# Side-chain changes in a helical minibinder against a LOB domain protein

## The starting design

The target is a LOB domain-containing protein from Pentapetalae, a large group of flowering plants, and the sequence used may cover only one domain.

Target sequence: MSTSTRCAACRFLRRRCRQDCVLAPYFPPTNPQRFANVHKVFGASKITELLKQLPVHLRYDAAECMSIEAASRARDPVYGCVGVISQLQQHIIDVQSELVKIKSELAVHNAQQQLQLENGERASEQQQDELLWLGSTQHDPLNLDQLLIQANDYQKSHF

Starting binder: MTLKEIKKIFQEDLSFMGVGFLLNIKETKKDGSGEDAIKNLLKKMQKMVKMFKIVDKEEKKEQ

Predicted structure:
């Protein structure tokens, strides 16, 4: 039996690589580390079952996503990609919360400035620009669309 | 089932959730039709991380 033409998965598993091997198209022998990394996280039977459950046109992308997840486990062994996604979600929440805080401080500053003008003498000109700015929609709570955009960009930059 | 076994199951589920999220992102870039699925997946991810932290904390207490 020749072992020189086996895919990386079958070489790693020390098994015969059949013509209908589900793993062969996605784990070529030219990159044995890719399968080793994915196998370490998922195991051979889980990899095979996931790919079999997917339509053929999604399998290449799914194998690539498994490789991304396996690589992220080197950086975050407990959470992997979910850990990164959760950190990005929390960062978005924190930034939105800080924006709300800044808008509130600006409104208080404008109200204090208005009150000081009235105490010193009759206030004639109101501080309109900062109040109009606080009326903007930038203090909305977590926006899922923004989270998805940032998660997608993060995944690309770490590939 | 022991806490250690439950923890292992959650780690495996987190790995598959990660793969599922990445794959849904690739599909959504084409027409945006998967936005509801991605939002639901993000909610499940947050819940799973919270549950994992609880199980991990309880396992360490029993040490």
């Amino acid at each position: 039996m020749s072992t020189s033409t086996r895919c990386a998965a079958c070489r790693f598993l020390r098994r015969r690589c059949r013509q209908d091997c589900v793993l062969a198209p996605y784990f070529p022998p030219t990159n044995p580390q890719r399968f080793a990394n994915v196998h370490k996280v998922f195991g051979a039977s889980k990899i095979t079952e996931l790919l079999k459950q997917l339509p053929v046109h999604l399998r290449y992308d799914a194998a690539e996503c498994m490789s991304i997840e396996a690589a992220s486990r080197a950086r975050d062994p407990v959470y992997g990609c979910v850990g990164v996604i959760s950190q990005l979600q929390q960062h978005i929440i924190d930034v939105q919360s800080e924006l709300v805080k800044i808008k509130s401080e600006l409104a208080v500053h404008n109200a204090q400035q208005q009150l000081q003008l009235e105490n010193g003498e009759r206030a004639s000109e109101q501080q309109q620009d900062e109040l109009l700015w606080l009326g903007s929609t930038q203090h909305d709570p977590l926006n899922l669309d923004q989270l998805l955009i940032q998660a997608n960009d993060y995944q690309k930059s770490h590939f | 089932m022991t806490l250690k076994e439950i923890k292992k199951i959650f780690q495996e589920d987190l790995s598959f959730m990660g793969v599922g999220f990445l794959l849904n992102i690739k599909e959504t870039k084409k027409d945006g039709s998967g936005e509801d699925a991605i939002k639901n997946l993000l909610k499940k991810m947050q819940k799973m991380v919270k549950m994992f932290k609880i199980v991990d904390k309880e396992e360490k207490k029993e040490q």

The binder has 63 residues, and the positions varied lie on two helices, called helix 1 and helix 2. At the outset it has no reliably placed position on the target. Every structure here, and every gain, loss or lack of change, is estimated by computation and not measured. Each design is built on and compared with the baseline, the best design up to that point. Substitutions always refer to the binder.

## Positions along both helices

The first design is L14V+L23Q+E35K+L42Y, which replaces two residues on each helix, none with defined contacts. It is predicted to be deleterious and is dropped. The binder remains unplaced, so contacts offer no explanation.

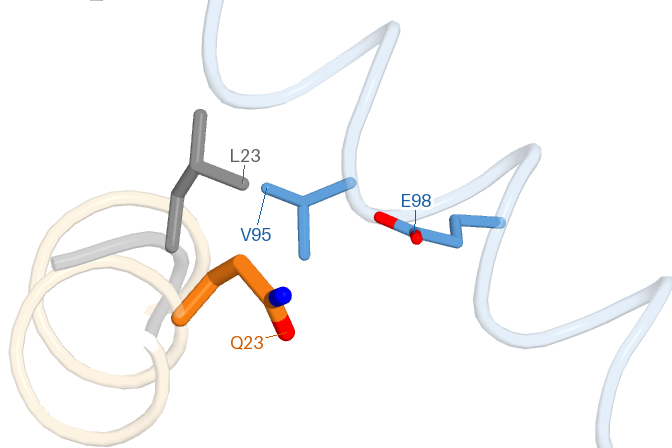
L23Q near target V95 and E98, with the old binder overlaid on the new pose; old side chains are gray, new ones orange and target residues blue. These views use one predicted model apiece and draw its polar contacts as dashes; the description keeps to bonds found in a majority of the models.

I25L+K26E+E27K+K39L swaps two neighboring charges on helix 1 and introduces a leucine on each helix, again at positions without known partners. This set is also predicted to be deleterious, and no binding mode emerges.

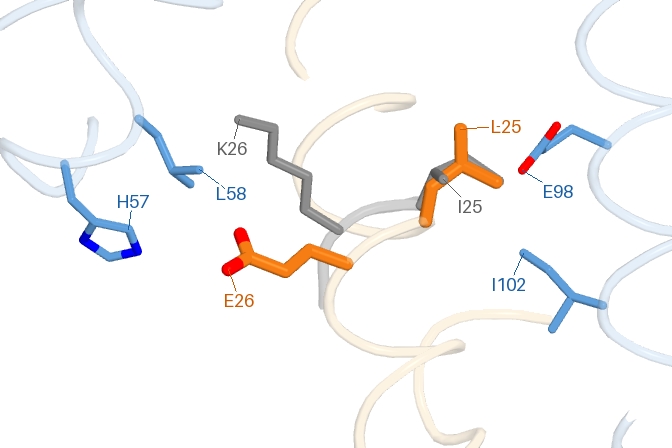
K26E and I25L near target H57, L58, E98 and I102, with the old binder overlaid on the new pose.

K29Y+I38Y puts a tyrosine on each helix of the still unplaced binder. The pair is predicted to be deleterious. Neither ring finds a dependable partner.

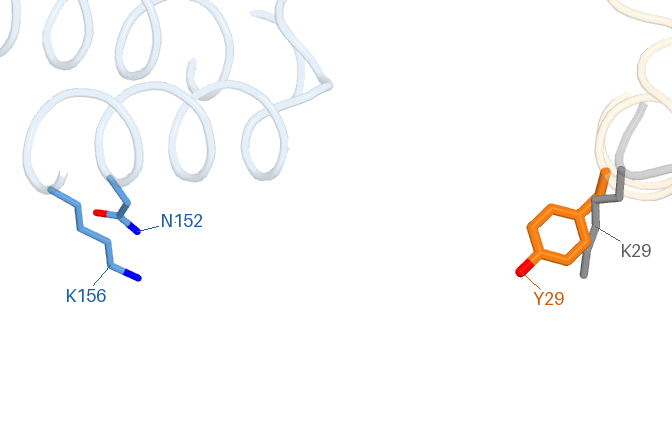
K29Y with target N152 and K156.

V19A+K26L shortens one helix 1 side chain and removes the charge from another, neither with assigned contacts. The predicted effect is deleterious, the placement stays uncertain, and the starting design remains the baseline.

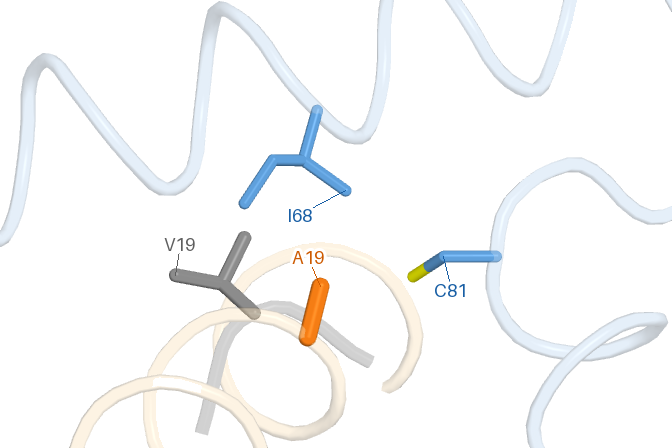
V19A near target I68 and C81, with the old binder overlaid on the new pose.

## Helix 1 from position 11 to 30

Q11I exchanges a polar glutamine with no defined partner for a branched hydrocarbon. It is predicted to be beneficial and becomes the baseline. The binder now adopts a well-defined position, with I11 against V78 in a target loop. A nonpolar anchor at this spot probably helps one arrangement prevail.

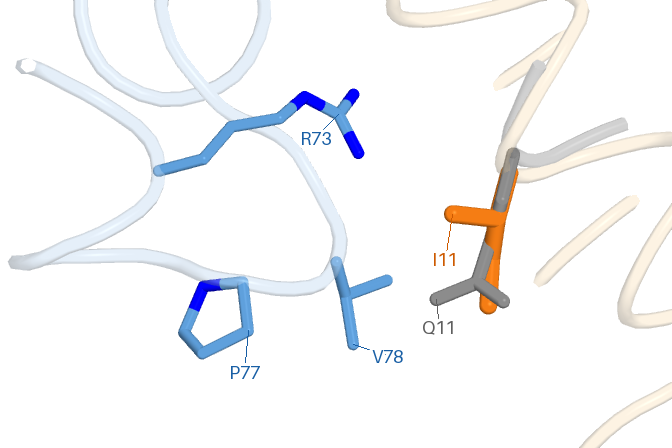
Q11I with target R73, P77 and V78.

S15T adds a methyl group to a serine that rests on target F42. This small change is predicted to be strongly deleterious and is not kept. The defined pose disappears. Branching near the backbone may be hard to accommodate in this baseline, although the contacts do not show why.

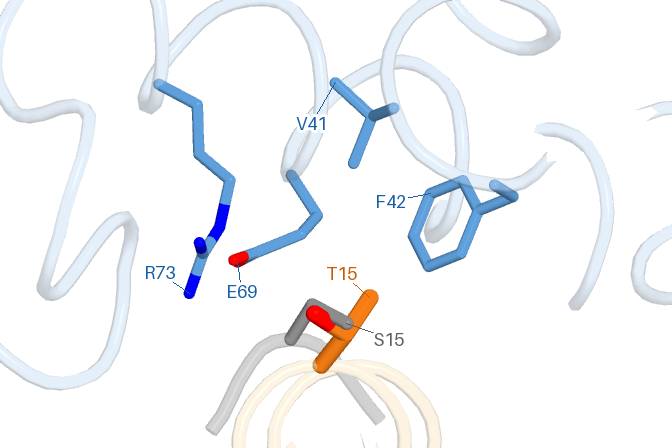
S15T overlaid on the earlier pose, with target V41, F42, E69 and R73.

F21Y+K30D alters a ring that lies against target I85 and a lysine that forms a salt bridge with target D61. The design is predicted to be strongly deleterious, and its placement becomes uncertain. An aspartate facing D61 would turn attraction into repulsion, a plausible cause that is not separated from the tyrosine's effect.

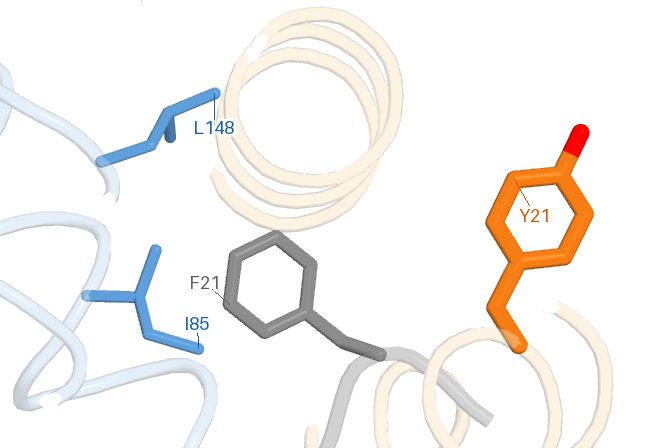
F21Y overlaid on the earlier pose, with target I85 and L148.

In F16S+K26M+I38Q, the original F16 touches target F42 and K46, while K26 touches target C65 and pairs with D61. Binder I38 has no consistent partner. The combination is predicted to be strongly deleterious and leaves no settled pose. Removing an aromatic contact and a salt bridge together probably costs too much.

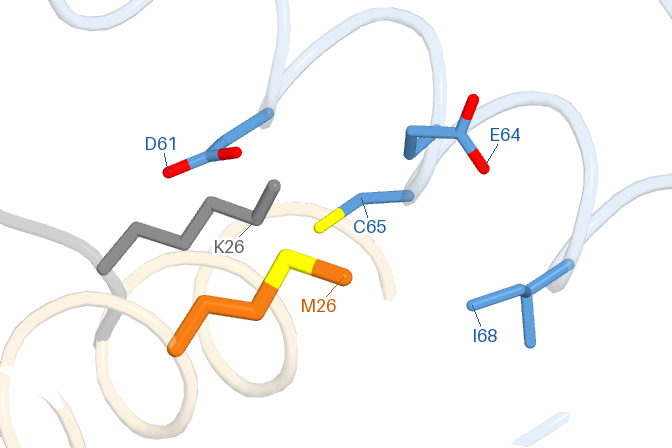
K26M with target D61, E64, C65 and I68.

## Helix 2 and the surface around target V82

E35K reverses the charge of a helix 2 residue that makes no lasting target contact. It is predicted to be neutral, and the Q11I baseline stands. The lysine finds no lasting partner either, which may explain why charge matters little here.

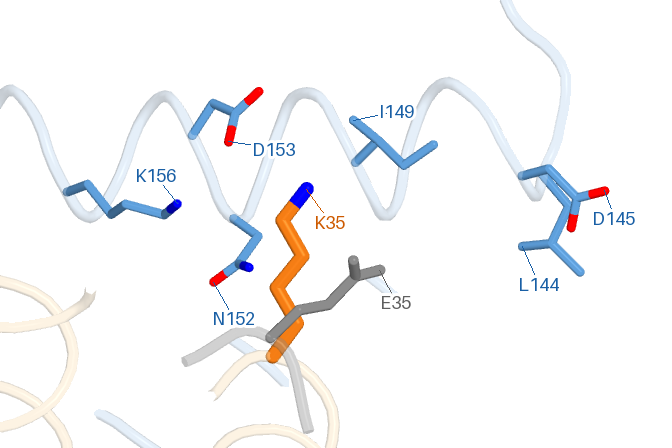
E35K with target L144, D145, N152, D153 and K156.

L14M+M45I changes one residue per helix, with L14 lying on target Y79 and V82 and M45 on target V82 and I85. The pair is predicted to be strongly beneficial and is carried forward. M14 additionally reaches target V78, while I45 keeps the methionine's partners. Binder I11 gains a backbone hydrogen bond to target R73, and S15 now touches target E69. The flexible methionine and compact isoleucine may fit this hydrophobic patch better, but their contributions are not isolated.

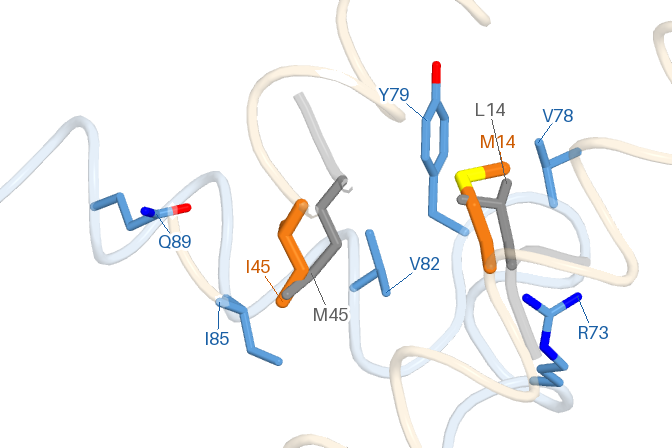
L14M and M45I with target V78, Y79, V82 and I85.

## The contacts of helix 1 around target R73, F42 and D61

I11R+L23F replaces the isoleucine that contacts target V78 and R73, along with a leucine set against target L54, D61 and A62. The result is predicted to be strongly deleterious, and the binder shifts. R11 retains the backbone hydrogen bond but leaves V78 and brings a positive charge close to R73. F23 trades target L54 for L58. Binder M14 loses V78 and E27 loses L58, although S15 gains a hydrogen bond to R73. Repulsion and disturbed nonpolar packing probably outweigh that gain.

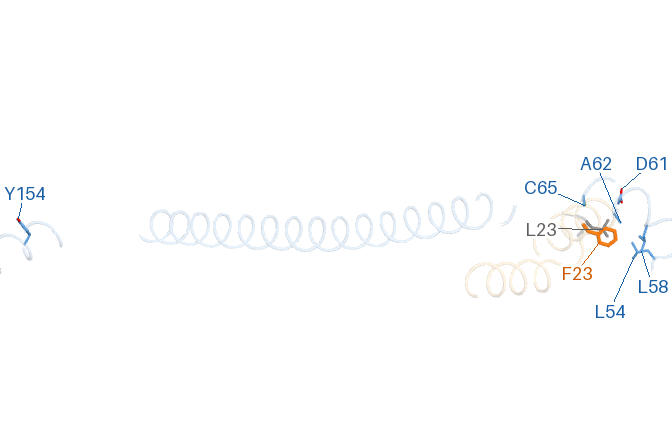
L23F with target L54, L58, D61, A62 and C65.

F16H+K39T+K44M changes the phenylalanine on target F42 and K46, plus two helix 2 lysines without steady contacts. It is predicted to be strongly deleterious, with no reliable pose. The smaller, more polar histidine is the likeliest cause, since only position 16 was consistently engaged.

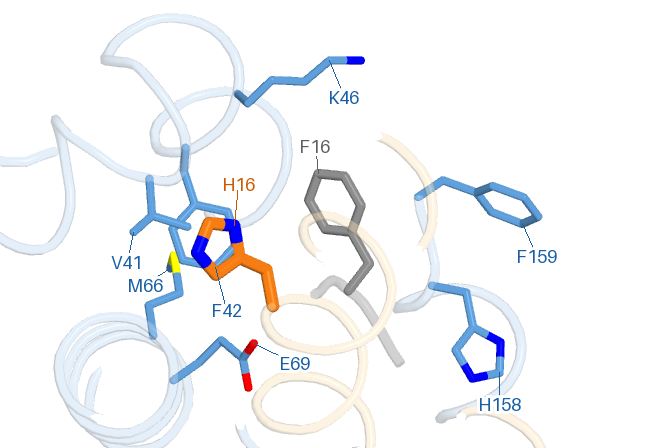
F16H overlaid on the earlier pose, with target V41, F42, K46, M66 and E69.

K30I+L41F replaces the lysine paired with target D61 and enlarges a helix 2 leucine that has no regular partner. The predicted effect is strongly deleterious, and the binder loses its defined position. As with K30D, the salt bridge is removed, though the new phenylalanine could also contribute.

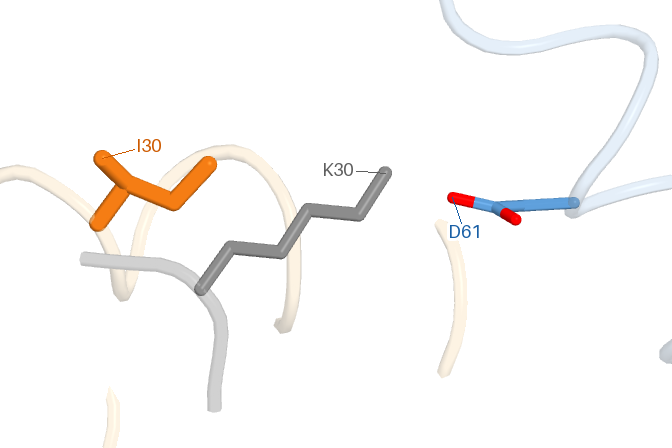
K30I overlaid on the earlier pose, with target D61.

E12L+E35M+L41F makes three positions more hydrophobic or bulkier. E12 only grazes target K46, and the other two make no steady contact. This design too is predicted to be strongly deleterious and cannot be placed reliably. The contacts do not explain the loss, although L41F is shared with the preceding design.

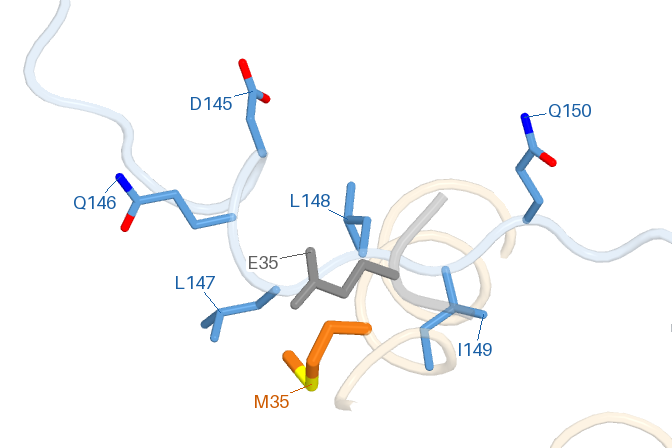
E35M overlaid on the earlier pose, with target residues D145 through Q150.

K26R+E27I+K30R acts around target D61. In the baseline, K26 lies against target D61, E64 and C65, E27 touches target L58 while sitting near the like-charged D61, and K30 pairs with D61. The set is predicted to be beneficial and becomes the baseline. Both arginines form salt bridges with D61, although R26 gives up E64 and C65, and I27 keeps the L58 contact. The gain probably combines better charge pairing with removal of a repelling carboxylate.

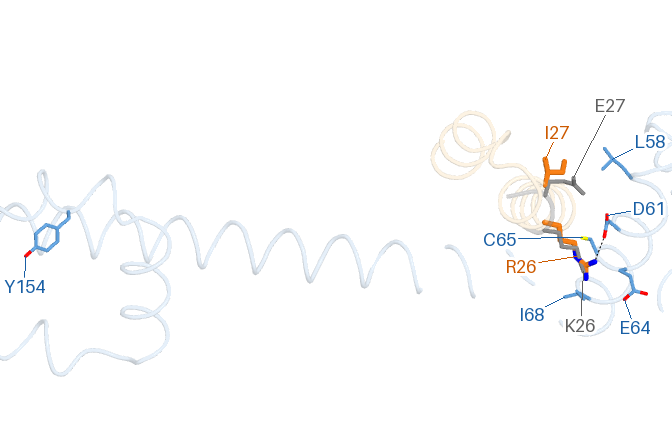
K26R and E27I with target L58, D61, E64 and C65.

E12D+F16N+G18R+L22I spans the middle of helix 1. F16 rests on target F42, K46 and L50, and L22 on target C65 and I68. E12 brushes target K46, and G18 lightly meets target E69, C81 and V82. The design is predicted to be strongly deleterious and has no settled pose. Another polar replacement of F16 may be responsible, as may an arginine crowding the space left by glycine.

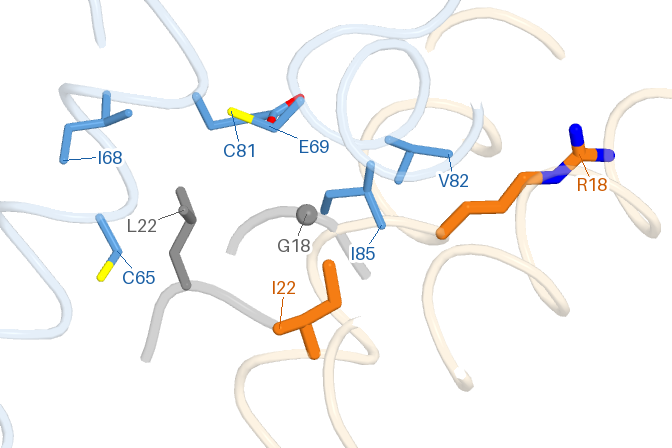
L22I and G18R overlaid on the earlier pose, with target C65, I68, E69, C81, V82 and I85.

## The target surface from R73 to Q89

F21Y+F52M changes the rings that lie on target I85 and on target V78 and Y79, respectively. It is predicted to be neutral and is not adopted. Y21 keeps I85, M52 keeps only Y79, and binder L42 loses a backbone hydrogen bond to target Q89. Tyrosine thus appears tolerable at 21, which points toward K30D as the problem in the earlier pair.

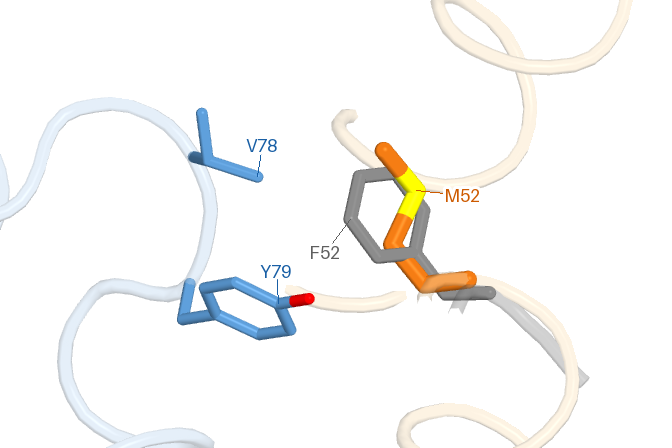
F52M with target V78 and Y79.

S15T+T28N+Q46N+V49I modifies both helices. S15 now touches target F42, E69 and R73, and T28 has no steady partner. Binder Q46 grazes target Q89 and I93, while V49 lies on target Y79 and S86. The design is predicted to be beneficial and is kept. T15 retains its neighbors and hydrogen-bonds to R73, N46 hydrogen-bonds to Q89, I49 contacts Y79 and V82, and N28 just reaches target L148. Binder L22 gains packing and a backbone hydrogen bond with target Q155, and I25 meets L148. These gains seem to outweigh the loss of binder L42's bond to Q89 and I45's contact with I85. Since S15T alone was deleterious earlier, its effect probably depends on the surrounding substitutions.

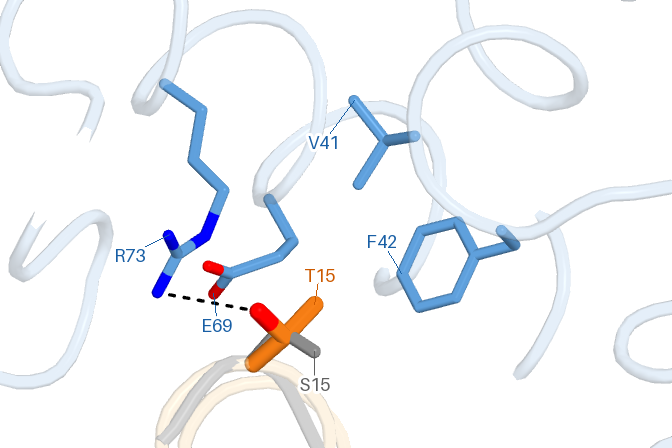
S15T with target V41, F42, E69 and R73, with the old binder overlaid on the new pose.

## The assembled interface

The best design is this last one, Q11I+L14M+S15T+K26R+E27I+T28N+K30R+M45I+Q46N+V49I. It is predicted to be far better than the start and has a confidently modelled interface.

Final binder: MTLKEIKKIFIEDMTFMGVGFLLNIRINKRDGSGEDAIKNLLKKINKMIKMFKIVDKEEKKEQ

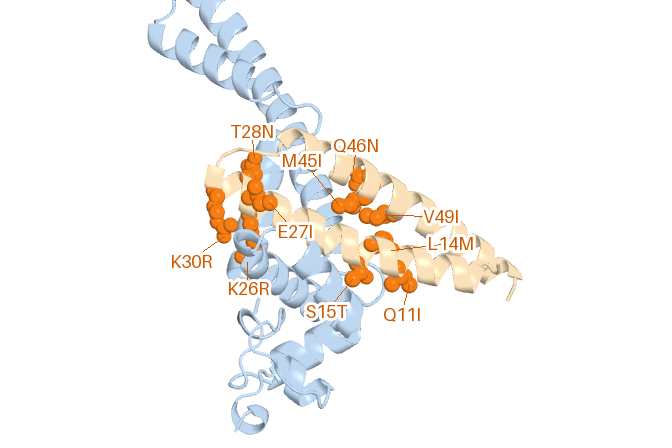
The final complex, with the target in pale blue, the binder in pale orange and side chains that differ from the start as orange spheres.

## What the target wants

The predictions favor nonpolar side chains over target V78, Y79 and V82, supplied by binder I11, M14, I45, I49 and F52. Along helix 1 they favor keeping F16 on target F42 and K46, and an aromatic ring at 21 on target I85. Aliphatic residues at 19, 22, 23 and 27 cover the target from L54 to E69, while binder I25, I38 and L42 meet target L147 and L148.

The favored polar contacts are positive side chains at 26 and 30 facing target D61, and an uncharged hydrogen-bonding residue at 46 facing target Q89. Position 15 suits a small hydroxyl-bearing residue near target R73, with threonine favored only in the later background.

The predictions argue against polar replacements of F16, loss of the positive charge at 30, an acid at 27 beside D61, and a positive charge at 11 beside R73. Phenylalanine at 23 or 41 is also suspect. All of these cautions come from combined substitutions, so they are less certain than the single-substitution result for isoleucine at 11.